Client: The target is a bacterial BD-FAE-like domain-containing protein: MNSPESAPLWPSEQQPGGVNQAGLPRLTPYLIDPPQAAGKPRAAVVVCPGGGYRARAAHEGEPVARWLNTLGLHAFVLDYRVATERPDDAPALHPLPLQDAQRALRTVRHGARDGRWTVDPARVGILGFSAGGHLAATLATHFDAGDPTSTDPVERESCRPDAAILCYAVISFLQYPHLGSARNLLGENPALDQRRALSNELCVTAETPPTFLWHTAEDPGVPVENSLLFAGALARHSVPFALHVFPKGRHGLGLAPADPTVHQWTDLCARWLADTSFVEAT

The starting minibinder is: MSDDPYEDAGDNLTLEDVEKAFKAFAENVKEIEKTQGKKRVRFYLENGIKAMLEGFIGEKEEFKELVLELSSEEQRKAVEEILEKLI

Predicted structure:
Amino acid sequence: MNSPESAPLWPSEQQPGGVNQAGLPRLTPYLIDPPQAAGKPRAAVVVCPGGGYRARAAHEGEPVARWLNTLGLHAFVLDYRVATERPDDAPALHPLPLQDAQRALRTVRHGARDGRWTVDPARVGILGFSAGGHLAATLATHFDAGDPTSTDPVERESCRPDAAILCYAVISFLQYPHLGSARNLLGENPALDQRRALSNELCVTAETPPTFLWHTAEDPGVPVENSLLFAGALARHSVPFALHVFPKGRHGLGLAPADPTVHQWTDLCARWLADTSFVEAT
Amino acid sequence: MSDDPYEDAGDNLTLEDVEKAFKAFAENVKEIEKTQGKKRVRFYLENGIKAMLEGFIGEKEEFKELVLELSSEEQRKAVEEILEKLI
């Protein structure tokens, strides 16, 4: 069960926030075709595990990538920077995880154009759990088309995800916050303006990508209202979305293999991806 | 190890695990309470205490005693009622 070979996300001299040997962000491809195979380009999803911006939960990484492979998708697990990897003299972790997620999207697209993997650069999505869901939602609302003047060809690529998949996601740092995530990301006493700027229900625009969300109503760790707030914002901006709320289930179930009711989210997501043409119908 | 009980918590929780988990959880519920009603906060309190109790491997009276001790004055009556229901 060894993971595929991960690679540093940034050239060391270009890494925002500087280089921390213990905190080098990495991207791990889980490709369904061998590199250089003469295959039809497929969509890809970048996976952001949860962990409160302090850790990256293993059950929300590789198993999710392997599940995505069963749907005909390439997957990439992002080891974005977390609070224990913050530079010694920085007061907060933000914006480093967002920059890592942006770089991951650009990296997947650049590799697709450069022939490194048989990915369709027009279909690159983002998926996140819990705090990784906050990161995914932040990318879905904070992106750009790339810098055409950059000497780094990766930085010329768009970082806009073409679809977002948000699993029991942290969304708001205002109404229904997860304090651990907010403190790890923004420092012990984050200013109101920073909490507001990273409350992603307030950042949705018409340009936010189509989004699939699921949550449980009983989630005591990240209240279900986080998903309800984001879905409400998506609706107000006429962004296509699906929302599924299951009545029972603790926070952090991942693929939920032992919960036959909650596990249905994987089938609902697969159908949604097909219906939106993100995944080719089989 | 994560200090977030809901990202890493599961089963085989010791009393020390519950202490860390409940402190973080109770503080988070207090933050939510600033903008939400008591009934909604009560829902979170009950579900969180239930999850911790289900994973706890020690004596239920020790769990009850610790959780009541760590509860704020504002939430202690609600927590007491929840514990009476669950234990």

Consultant: All structures and binding changes here are computed predictions, not observations.

Client: The binder's loop residue D4 has no stable target contact. How does D4T look for binding?

Consultant: Unremarkable, with predicted binding about unchanged. The pose shifts, but T4 finds no partner either, so the starting design remains the baseline.

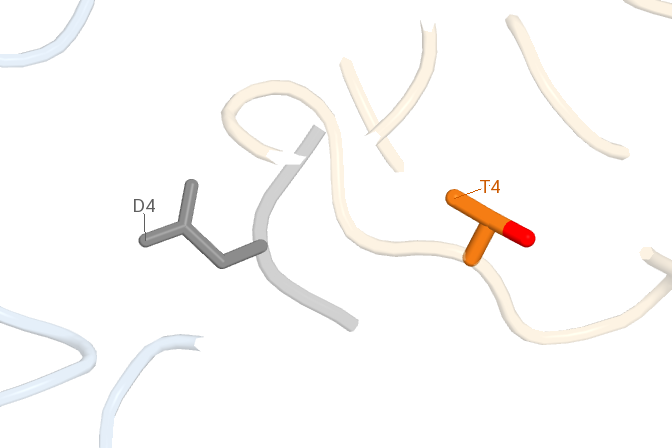
D4T, with the old side chain gray and the new orange; target residues, otherwise blue, are too distant to draw. In every panel, a dashed line is a polar contact in that particular model; some don't hold up in repeat predictions, and the text doesn't count them.

Client: In the same loop, A9 grazes target R250. If A9F were the only difference from the baseline, would binding remain the same?

Consultant: No, it is predicted to increase. F9 lies against target P220 and G221, a surface that probably suits a flat ring. The pose shifts, bringing binder P5 against target G51 and A57, and binder Y6 against target G50. A9F joins the baseline.

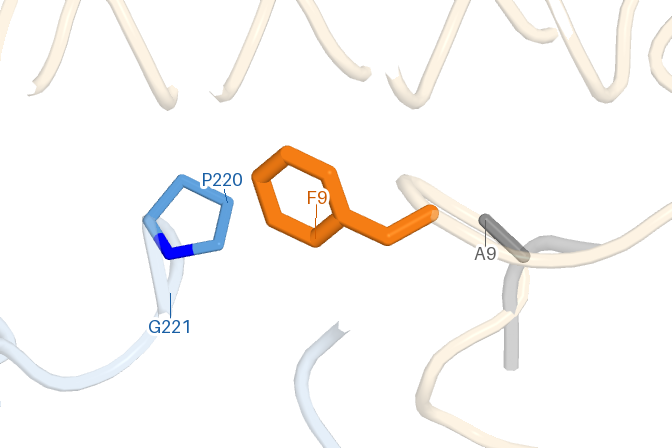
A9F beside target P220 and G221.

Client: Binder loop residue Q36 rests against target Y176 and hydrogen-bonds to it. Can the Q36N mutant out-bind the baseline?

Consultant: No, it falls far short in the prediction, with no reliable pose. Asparagine keeps the amide but is one carbon shorter, so reach may matter here.

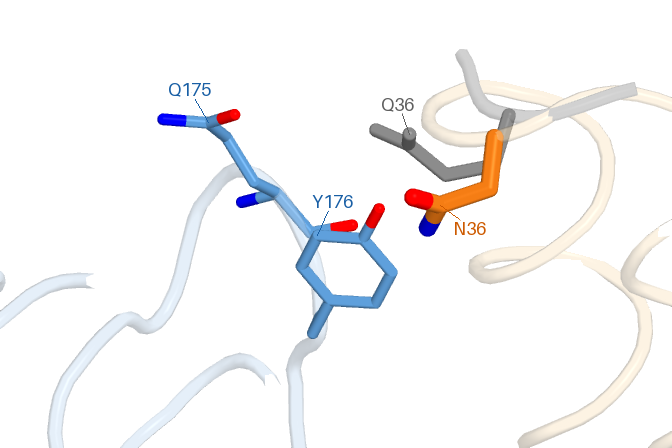
Q36N overlaid on the earlier pose, near target Q175 and Y176.

Client: Binder F9 contacts target P220 and G221, and F43 in helix 2 contacts target E218. The binder's E7 (loop) and L68 (helix 3) lack steady target partners. How does E7F/F9G/F43Y/L68I look?

Consultant: Very poor; predicted binding deteriorates sharply, and the binder's placement is uncertain. Losing the F9 ring is a plausible cause, though no substitution is isolated.

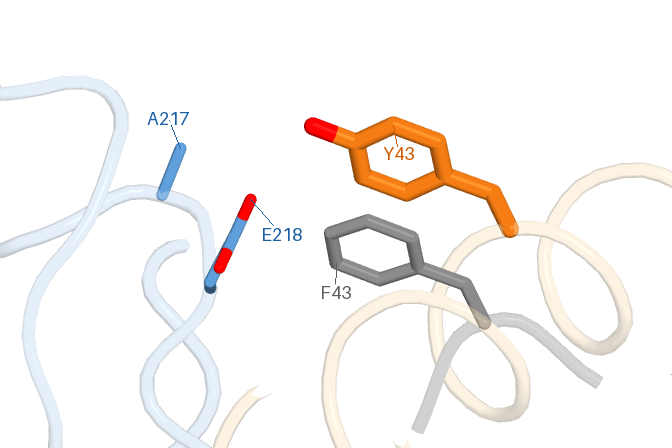
F43Y beside target A217 and E218.

Client: Binder Y6 nestles among target residues including H59 and H251, hydrogen-bonding to E60, S130 and the G51 backbone. In binder helix 1, N28 bonds to the backbone of target P177 and L179, E31 touches both and pairs with target R195, and T35 bonds to the target's Q175 backbone. With Y6L/N28Y/E31W/T35Q, would binding remain the same?

Consultant: No, it is expected to drop steeply, and no dependable pose emerges. Bulky rings in helix 1 and the loss of several polar contacts may both contribute.

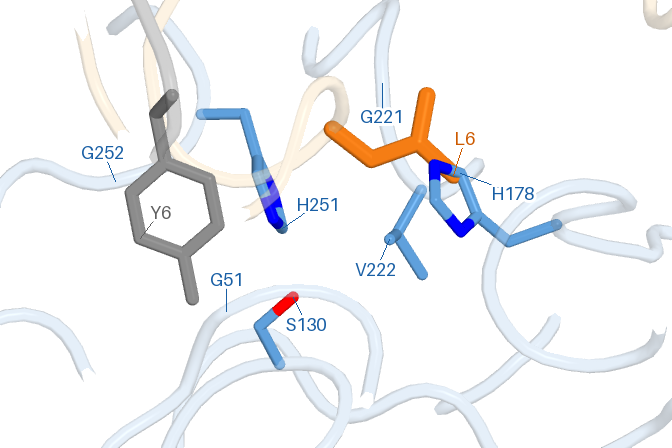
Y6L overlaid on the earlier pose, near target G51, S130 and H251.

Client: Binder Y6 and N28 have those same contacts, while its loop residue G10 skims target R250 and its helix 1 residue E27 forms a salt bridge with target R183. Can Y6Q/G10R/E27Y/N28I out-bind the baseline?

Consultant: No, predicted binding is far weaker, with the pose unresolved. Isoleucine cannot make side-chain hydrogen bonds and binder R10 might repel target R250, but the causes cannot be separated.

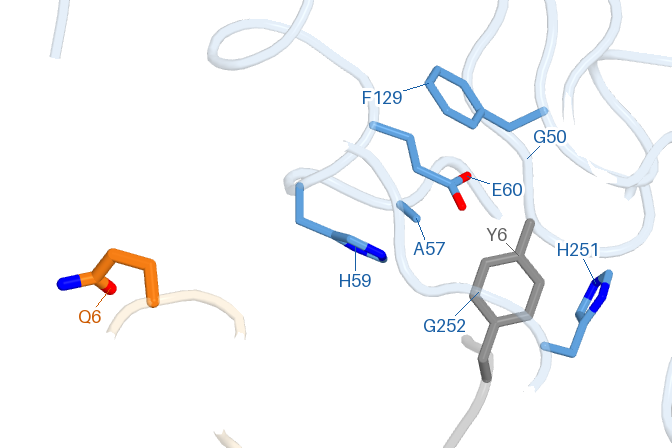
Y6Q overlaid on the earlier pose, near target H59, E60 and H251.

Client: Alongside Y6 and F9 in the binder's loop, P5 touches target G51 and A57, and its backbone bonds to target R54. Binder N47, in helix 2, meets target E218. How does P5D/Y6T/F9R/N47R look?

Consultant: Very poor; modelled binding deteriorates greatly. In a shifted pose, R47 still meets target E218, but D5 only brushes target G51, and T6 and R9 have no lasting contacts. The loop seems to lose its grip without its rings.

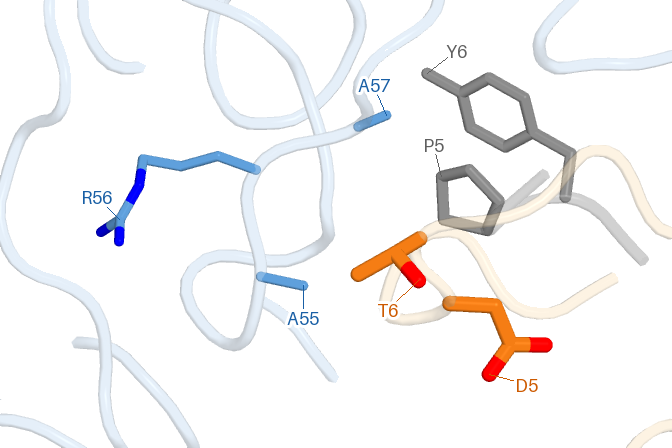
P5D/Y6T with the old binder overlaid on the new pose, near target A55, R56 and A57.

Client: Binder N28 hydrogen-bonds to the target backbone at P177 and L179. If N28S were the only difference, would binding remain the same?

Consultant: No, a large decrease is predicted, without a trustworthy pose. Serine is probably too short to bridge those backbone groups as the amide does.

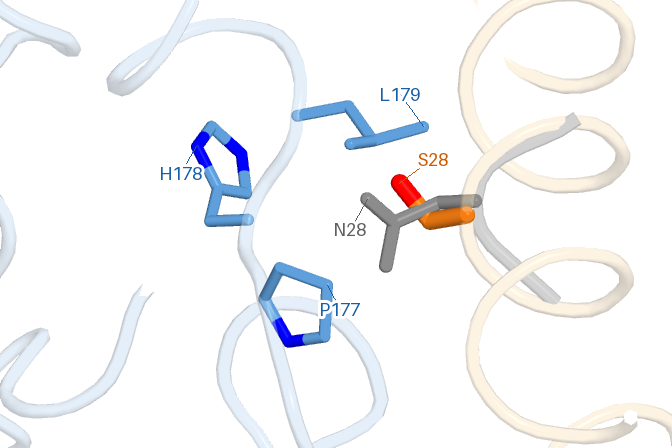
N28S beside target P177, H178 and L179.

Client: Binder P5 sits against target G51 and A57, and binder G10 near target R250. In binder helix 2, R40 pairs with target E225, while Y44 bonds to that glutamate and touches target P223. Can P5W/G10Q/R40I/Y44N out-bind the baseline?

Consultant: No, it is predicted to fall far short and cannot be placed reliably. Removing both partners of target E225 may be part of the cost.

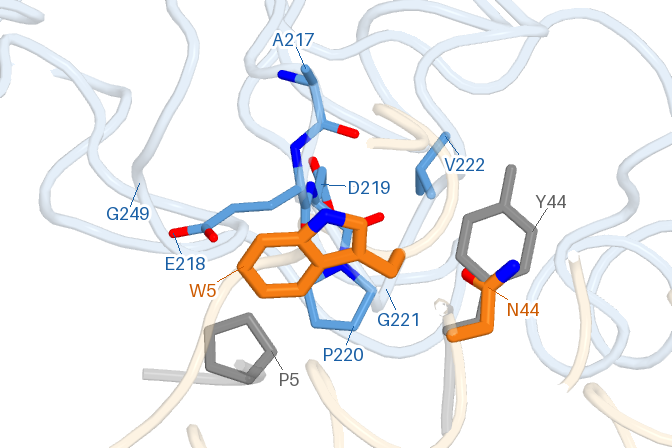
P5W/Y44N overlaid on the earlier pose, near target E218, P220 and G221.

Client: Binder D4 now brushes target H59, with binder G10, E31 and Y44 placed as before. How does D4E/G10P/E31D/Y44Q look?

Consultant: Very poor; computed binding drops sharply, leaving no clear pose. Proline may distort the loop, aspartate shortens the reach toward target R195, and glutamine removes a ring from beside target P223. Any of these could matter.

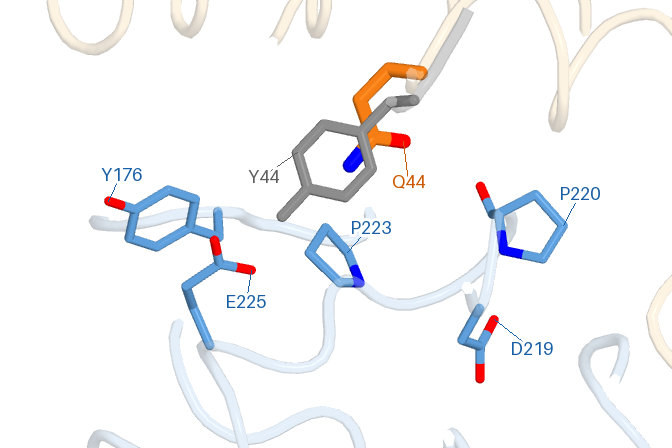
Y44Q beside target Y176, P223 and E225.

Client: Binder N47 lies against target E218. If N47L were the only difference, would binding remain the same?

Consultant: No, it is predicted to fall greatly, with no convincing pose. A bulkier, wholly nonpolar side chain may fit badly beside that charged glutamate.

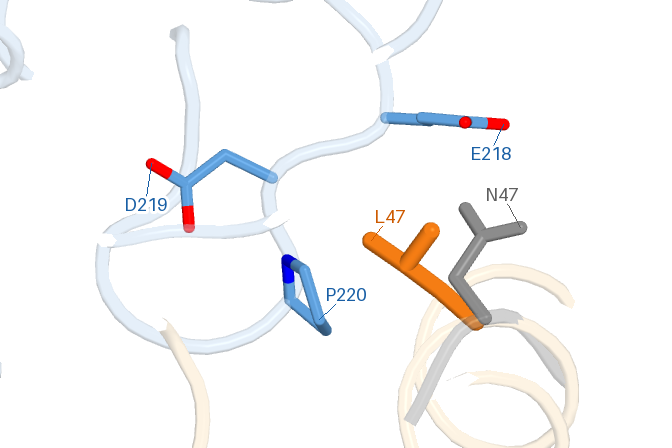
N47L overlaid on the earlier pose, near target E218, D219 and P220.

Client: A51, in binder helix 2, makes no consistent target contact. Can A51Y out-bind the baseline?

Consultant: Yes, the prediction is that it can. Y51 lies against target P220, G249 and R250, hydrogen-bonding to E218 and the G249 backbone. Its ring and hydroxyl apparently use a site alanine cannot reach. Binder K50 also gains a salt bridge to target E218, and binder F25 meets target P220, though binder Y6 loses its bond to target G51. A51Y joins the baseline.

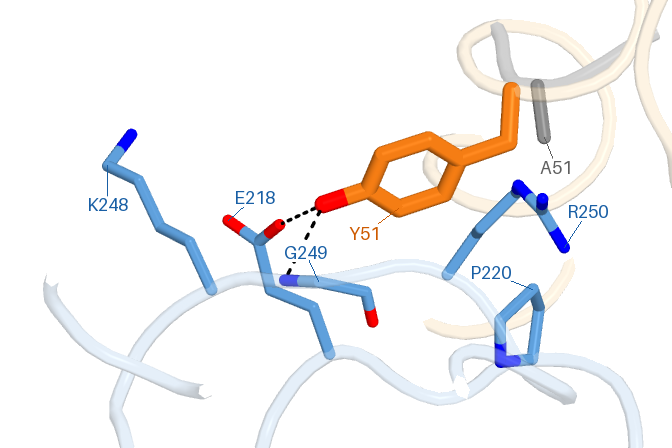
A51Y beside target E218, P220, G249 and R250.

Client: Binder Y6 still bonds to target E60, and binder T35 now only grazes target Q175. Binder Q36 and Y44 both touch target Y176 and keep their earlier contacts. How does Y6F/T35N/Q36M/Y44I look?

Consultant: Promising: predicted binding improves. F6 moves to target R54, while N35 touches and hydrogen-bonds to target Q175 and Y176. M36 covers target Y176 and P223, and I44 covers target P220 and P223. Nonpolar packing on these rings may outweigh the lost hydrogen bonds, but no single substitution can take the credit. All four join the baseline.

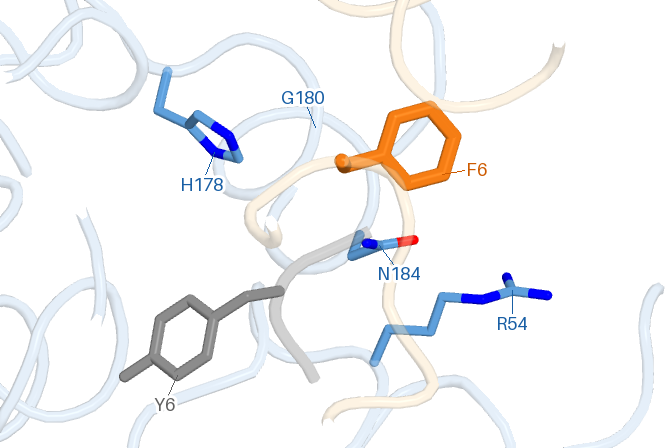
Y6F with the old binder overlaid on the new pose, near target R54, H178 and N184.

Client: Binder N28 retains its bonds to the target backbone and also leans on target L179. If N28R were the only difference, would binding remain the same?

Consultant: No, it is expected to decrease. R28 reaches target H178 and the G221 backbone instead, and binder N35 loses its bond to target Y176. The new contacts apparently cannot replace the amide's close fit.

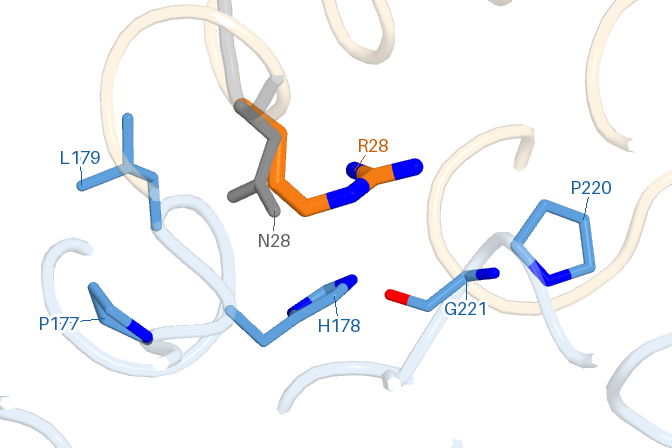
N28R beside target P177, H178, L179 and G221.

Client: Binder N47 now touches target E218 and P220. Can N47T out-bind the baseline?

Consultant: No, the prediction is roughly a tie. T47 keeps both contacts, which suggests that a small polar residue suffices where leucine does not. N47 stays.

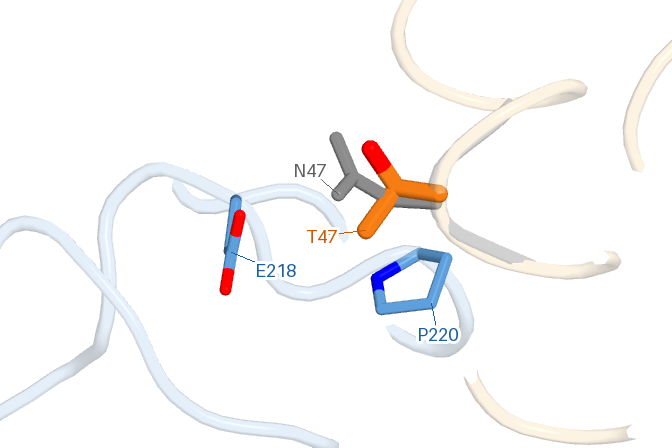
N47T beside target E218 and P220.

Client: Binder M36 spans target Y176 and P223. How does M36R look?

Consultant: Poor; predicted binding deteriorates. R36 keeps target Y176 but loses P223, and some contacts from binder helix 1 disappear. Taken with Q36N, this suggests a preference for length without charge.

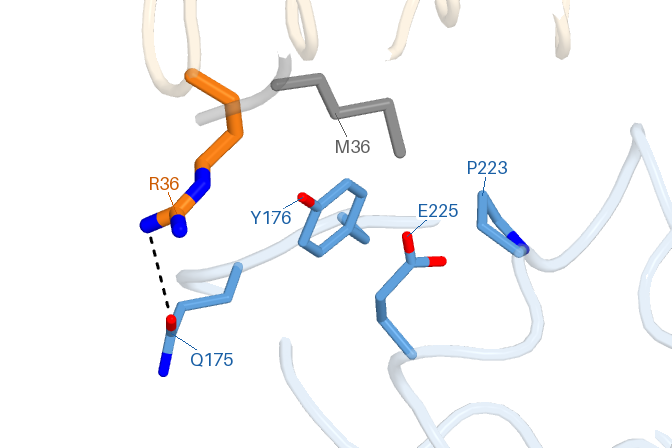
M36R beside target Y176, P223 and E225.

Client: Binder N35 touches and hydrogen-bonds to target Q175 and Y176. If N35Y were the only difference, would binding remain the same?

Consultant: Yes, it is predicted to stay about the same. Y35 still touches both and bonds to the target's L174 backbone instead, probably an even trade. N35 stays.

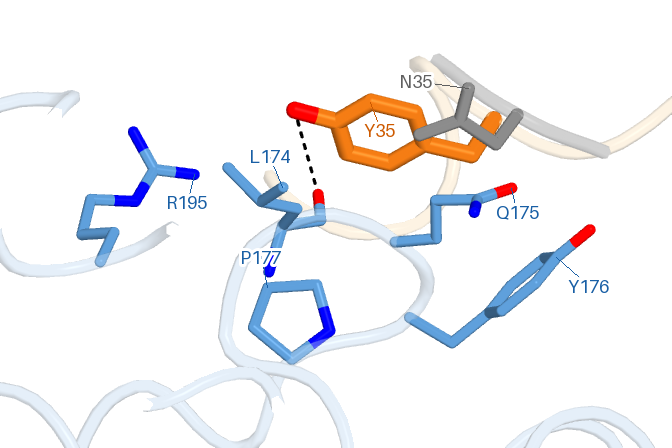
N35Y beside target L174, Q175 and Y176.

Client: Which design ranks best overall?

Consultant: The one carrying Y6F/A9F/T35N/Q36M/Y44I/A51Y, predicted to bind far better than the start: MSDDPFEDFGDNLTLEDVEKAFKAFAENVKEIEKNMGKKRVRFILENGIKYMLEGFIGEKEEFKELVLELSSEEQRKAVEEILEKLI

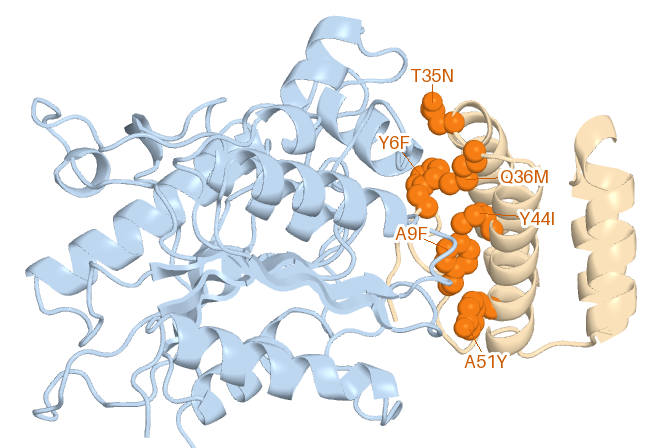
The final complex, with the target pale blue, the binder pale orange and side chains differing from the start as orange spheres.

Client: What does this target want from a binder?

Consultant: The predictions favor nonpolar cover over target Y176, P220 and P223, surrounded by well-fitted polar contacts. On the binder, single substitutions support phenylalanine at 9, tyrosine at 51, asparagine at 28, a long uncharged side chain at 36 and a small polar one at 47. An aromatic at 6 and a hydrophobic residue at 44 also look favored, though only from combined mutants, while 35 accepts asparagine or tyrosine. Modelled salt bridges join binder D11, E27, R40 and K50 to target R250, R183, E225 and E218, respectively.

The predictions argue against replacing binder N28, shortening 36 or making it arginine, putting leucine at 47 and, less certainly, stripping the rings from the binder's first loop.